Designing a minibinder against a transcriptional regulator

A histidine stood out at this site, on a loop just past a short helix of the target, a transcriptional regulator. That helix offered an asparagine and an isoleucine, with a threonine just before it and a lysine further along the loop. The binder was an 89-residue helical miniprotein that faced this surface with its first two helices.

Target sequence: MPIIIRLDALLAERKMTARELAQRIDITEANLSILKNGHAKAVRFSTLEAICRELKCQPGDLLGYEQER

Starting binder: SLSPEEKFLIKSIEEITENYEDYVDEEDEEAEEPLEFIRKQALKTAGKLVKLRGSSRLRRIIRRMSRTKKSDRKKQLRLMREFLRVARQ

This is the structural model for those sequences.
Amino acid sequence: MPIIIRLDALLAERKMTARELAQRIDITEANLSILKNGHAKAVRFSTLEAICRELKCQPGDLLGYEQER
Amino acid sequence: SLSPEEKFLIKSIEEITENYEDYVDEEDEEAEEPLEFIRKQALKTAGKLVKLRGSSRLRRIIRRMSRTKKSDRKKQLRLMREFLRVARQ
């Protein structure tokens, strides 16, 4: 899947654990793990907004497009 | 009535099941790795609810999921839905 979510880097930069982010945006660690590992086929704009709000970033900081080679 | 912890785990299992369902109708071999990852998350989270509640009915459903072929996507999804129906009772 060529769309990626750069969650690991942002969490590290903000010194926030995935568990803490999951709690703040009201989703489970299991669901966040699916998103973090690139296995979600969709993500709600409300979820993107919540992540951006809590990590103080723009959607473009979070989402990337990586062509397969 | 369900405790807050039970509601949270049930909501998690609902969301994980939705992610699994998103792949199940895509007849695409590239879905095998994501489906297995999602299935493992479902089993882990469902196991937490079984342990919290002490339910033999829910435990039997998890056991059937574990014994069902990973590639039998429709049966796996049916079992996840059955788990939710029983968990909500």

All structures and binding effects here were computed, and only experiments could confirm them. Each variant was compared with the parent sequence, meaning the best design up to that point. Substitutions are always in the binder, and target residues are labelled as such.

1. K11F/E15S/F37M was predicted to bind far more weakly, and the complex could not be modelled reliably. In the parent sequence, K11 had grazed target D26, E15 had hydrogen-bonded to target N31, and F37 had rested against target S33, I34, N37 and H39. With all three changed together, none could be singled out.

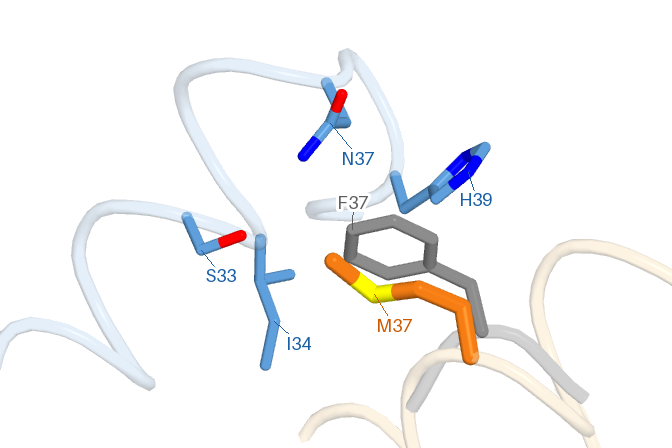
F37M near target S33, I34, N37 and H39, with the old side chain in gray, the new one in orange and target residues in blue, as in all close-ups. Dashes in these pictures mark polar contacts in a single prediction; the discussion ignores those that don't recur across predictions.

2. S12E left predicted binding about the same. The glutamate gave up serine's hydrogen bond to target T28 but reached target A30, while E15 picked up hydrogen bonds to that threonine. F8 and I16 lost their packing, so gains and losses may have cancelled.

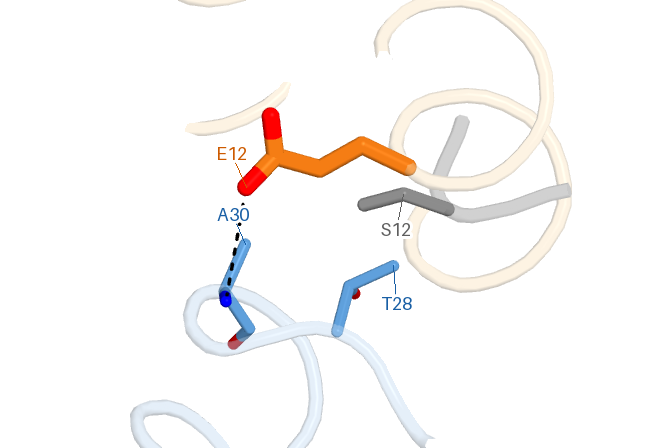
S12E beside target T28 and A30.

3. E15K was expected neither to help nor to hurt. Lysine lay against target N31 in place of the glutamate's hydrogen bond, which suggested that another long, polar side chain could serve in this design despite its opposite charge.

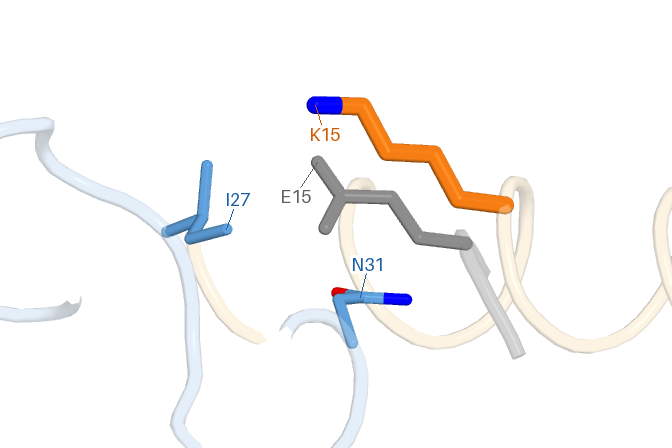
E15K with target I27 and N31.

4. P34S was predicted to bind more tightly and became the parent sequence. Proline, in helix 2, had only leaned on target H39. Serine kept that contact and added a hydrogen bond, a plausible source of the gain, since histidine's ring nitrogens welcome polar partners. I16 also came into contact with target N31.

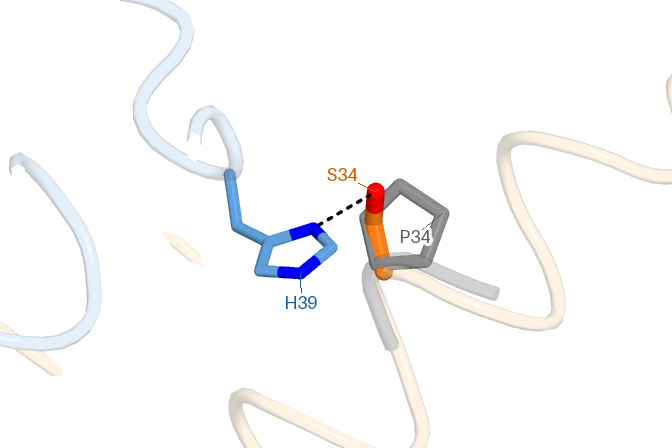
P34S next to target H39.

5. I38L was a poorer predicted binder. Either side chain in this helix 2 position touched target I34. N19 gained a hydrogen bond to the backbone of target K41, while I16 left target N31. These shifts did not clearly explain the decline.

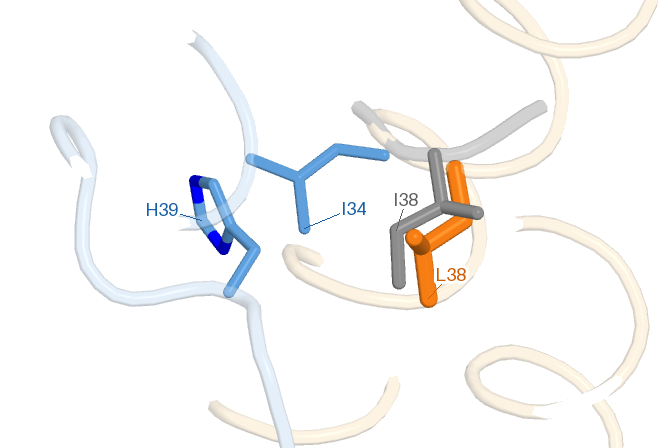
I38L with target I34 and H39.

6. E26Q made little difference to predicted binding. This binder loop residue traded its salt bridge with target K41 for a hydrogen bond, so a neutral polar partner seemed enough for the lysine.

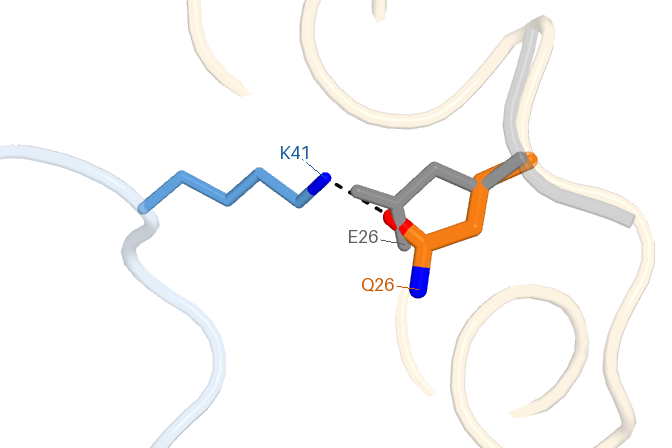
E26Q facing target K41.

7. F8Y/S66M/Q76N was predicted to bind far more tightly, and all three substitutions were carried forward. F8 in helix 1 had lain against target D26, I27 and T28. Tyrosine stayed on the threonine and hydrogen-bonded to the backbone of target E29, which phenylalanine's bare ring cannot do. K11 gained a salt bridge and a backbone hydrogen bond with target D26, although S12 lost its hydrogen bonds. Positions 66 and 76, in helices 3 and 4, had no lasting target contact before or after. That made Y8 the likeliest contributor, but the substitutions were not separated here.

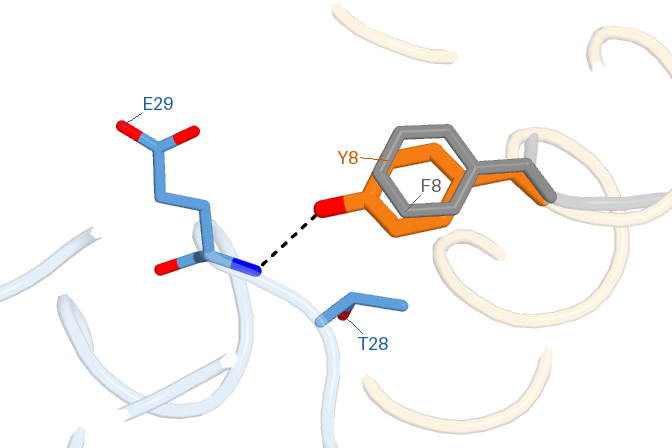
F8Y with target T28 and E29, the old binder superimposed on the new pose.

8. S12L/E15L/E33L was expected to hurt binding badly and yielded no trustworthy model of the complex. S12 had touched target T28, and E33 target H39. E15 in this parent sequence nestled against target I27, T28 and N31, hydrogen-bonding to the threonine's side chain and backbone and to the asparagine. Leucine cannot supply such bonds, though any of the substitutions could have contributed.

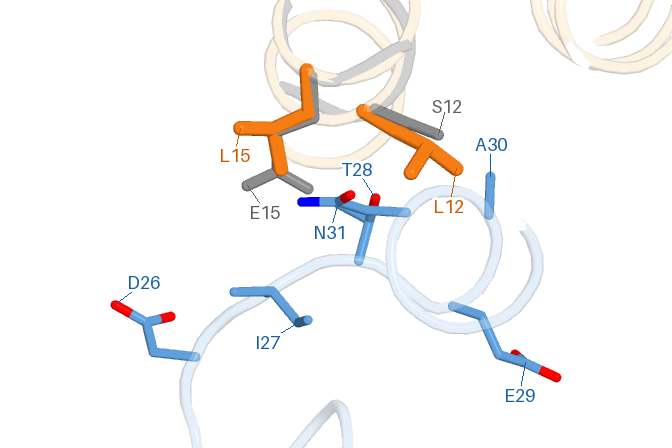
E15L and S12L near target D26 through N31, the variant superimposed on the earlier design's pose.

9. E15F was predicted to destabilize the complex severely, leaving the binder's placement uncertain. This time position 15 changed alone. A rigid, nonpolar ring was probably a poor match for the polar groups of target T28 and N31 that glutamate had engaged.

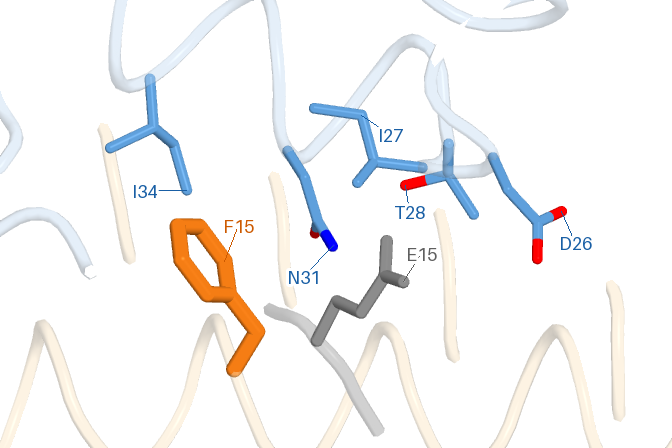
E15F among target D26, I27, T28, N31 and I34.

10. S12D/E33K/Q41E was a much poorer predicted binder. D12 added a hydrogen bond to target T28, and position 41 went from a glancing contact to resting on target I34, but K33 scarcely reached target H39. Y8 lost its bond to the target E29 backbone, and K11 its polar links to target D26. Those losses may have outweighed the gains, whichever substitution caused them.

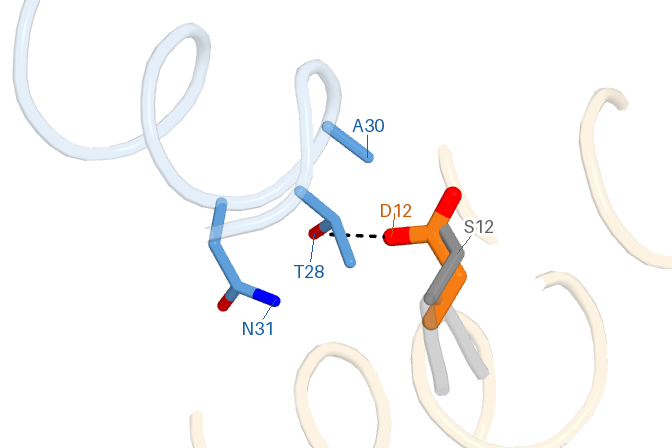
S12D with target T28, A30 and N31.

11. I16M was predicted to bind much more weakly. Isoleucine in helix 1 had touched target A30, and methionine extended to target I34 as well. However, E15 lost its hydrogen bond to target N31, so the longer side chain may have bought extra packing at its neighbor's expense.

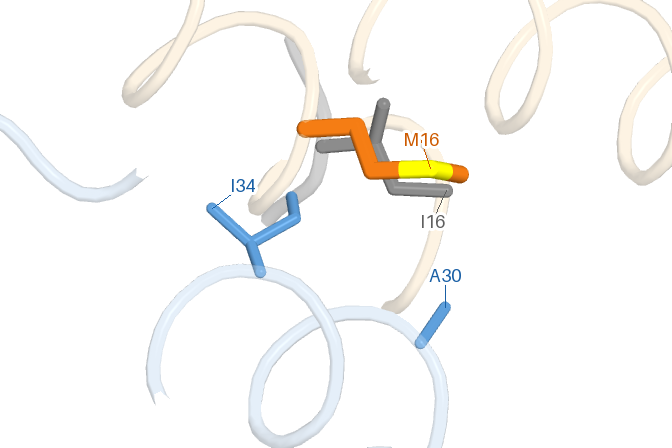
I16M against target A30 and I34.

12. Y8E/E15N/Y23F was expected to hurt greatly, and no dependable binding mode emerged. Besides altering Y8 and E15, it removed the hydroxyl of Y23. That tyrosine had lain along target H39, A40 and K41 and hydrogen-bonded to the loop's backbone. Both ends of helix 1's binding face changed at once, so the cause stayed unresolved.

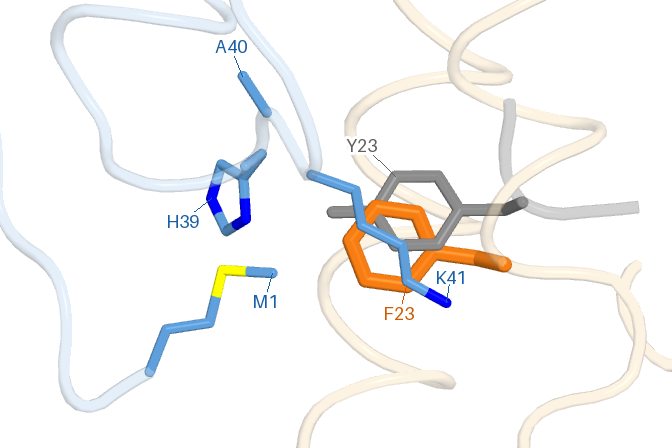
Y23F near target M1, H39, A40 and K41.

13. S34D was about as good a predicted binder as the parent sequence, which was retained. Aspartate preserved both the contact and the hydrogen bond with target H39, consistent with a preference for a small polar side chain here.

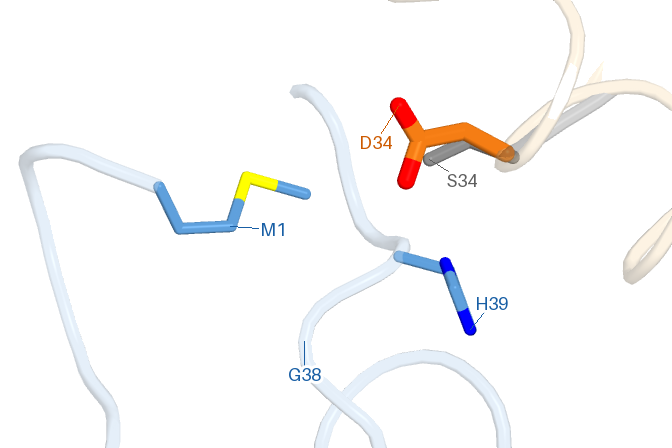
S34D with target M1, G38 and H39.

14. Y8E alone was predicted to destabilize the complex. Glutamate only brushed target T28 and lacked tyrosine's bond to the target E29 backbone, while E15 slipped off target I27. This supported a real role for the tyrosine, though the decline was smaller than in variant 12.

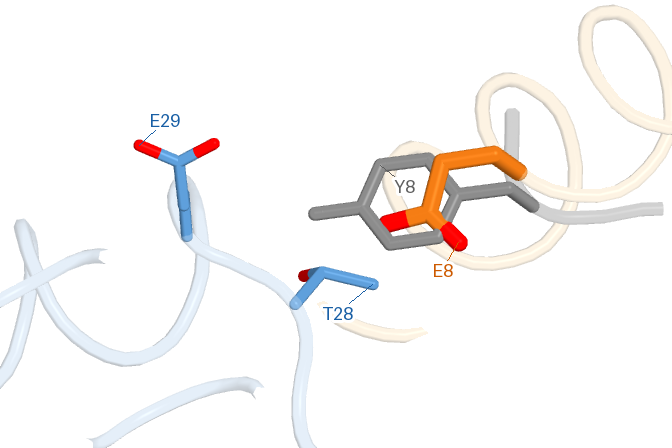
Y8E beside target T28 and E29.

15. E15S was predicted to bind far more weakly. Serine still hydrogen-bonded to target N31 but no longer reached target I27 or T28. Given the tolerance for lysine in the starting design and the result with phenylalanine, this position appeared to need length as well as polarity.

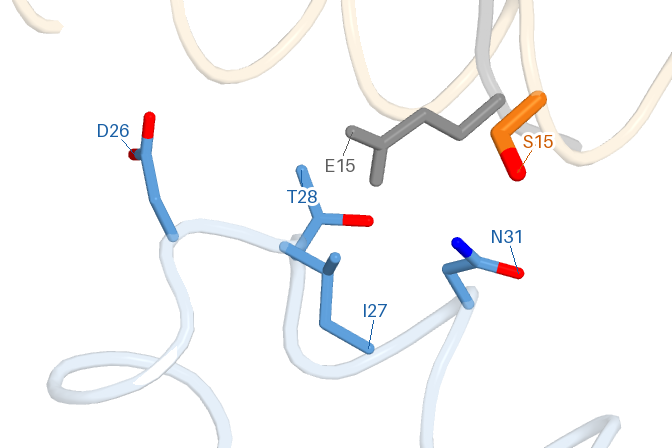
E15S with target D26, I27, T28 and N31.

16. N19F/Y23F/S34I was expected to hurt substantially. F19 spread over target N31, I34, L35 and A40 but lost asparagine's hydrogen bond to the first of these. F23 and I34 in the binder stayed against the target's histidine loop without the hydrogen bonds of Y23 and S34. Broader nonpolar contact apparently did not repay the lost polar pairing, although the individual costs were unknown.

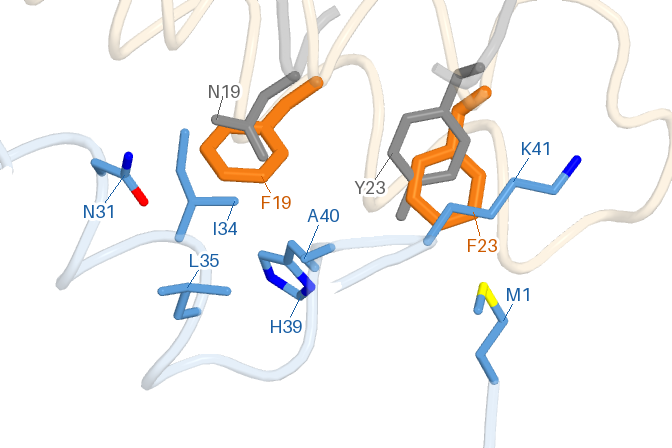
Y23F and N19F with target M1, N31, I34, L35, H39, A40 and K41.

17. D22E/F37H/Q41L left predicted binding essentially unchanged and was not kept. E22 touched target K41 as aspartate had. H37 retained F37's contact with target H39 but let go of target I34 and N37, while L41 settled against target A30 and I34, which glutamine had only skimmed. The leucine may have offset the packing lost at position 37.

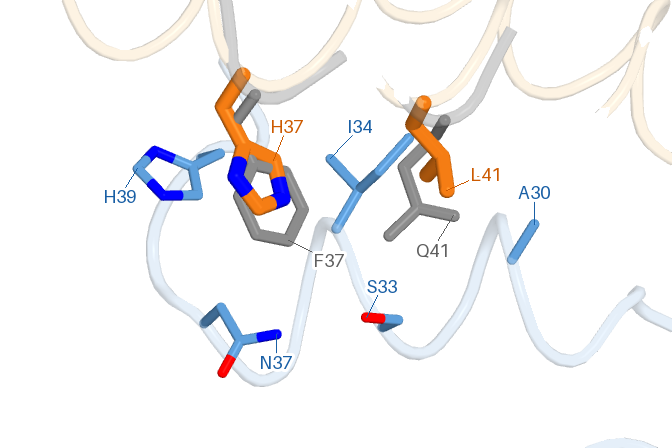
F37H and Q41L with target A30, S33, I34, N37 and H39.

18. N19S was a far poorer predicted binder. The shorter serine still touched target I34 but lost the hydrogen bond to target N31. New bonds from S12 to target T28 and from E30 to the target M1 backbone did not compensate, suggesting that asparagine's reach and amide group mattered.

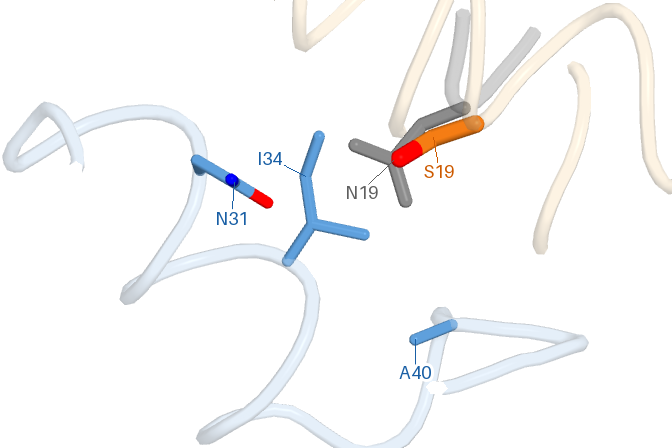
N19S near target N31, I34 and A40.

The best design was variant 7, carrying F8Y/P34S/S66M/Q76N. It was predicted to bind far more tightly than the starting design, with a confidently modelled interface.

Final binder: SLSPEEKYLIKSIEEITENYEDYVDEEDEEAEESLEFIRKQALKTAGKLVKLRGSSRLRRIIRRMMRTKKSDRKKNLRLMREFLRVARQ

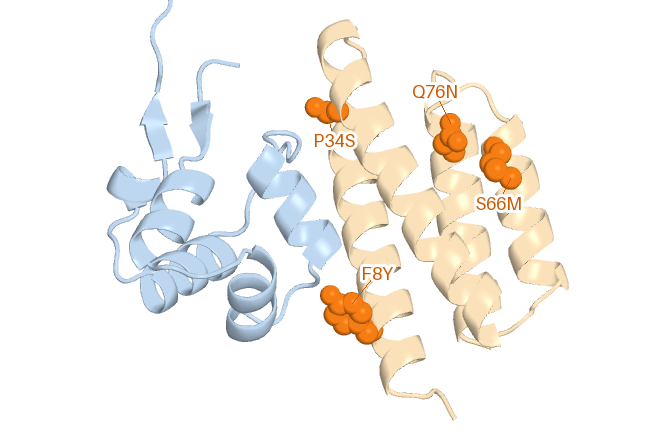
The final complex, with the target in pale blue, the binder in pale orange and side chains that differ from the start as orange spheres.

For this target, the predictions favored well-placed hydrogen bonds around a modest nonpolar patch. In helix 1, that meant a tyrosine at position 8 reaching the target E29 backbone, a long polar residue at 15 (glutamate in the final design) engaging target T28 and N31, and an asparagine at 19 bonding to target N31. Facing target H39, they favored serine or aspartate at 34. Y23 along the histidine loop and the salt bridges from K11 to target D26 and E18 to target R44 completed the modelled interface, though none was tested alone. Isoleucine was preferred at 16 and 38, against target A30 and I34, while position 26 accepted glutamate or glutamine opposite target K41. The predictions argued against shortening positions 15 or 19, placing glutamate at 8, and trading hydrogen-bonding side chains for nonpolar bulk.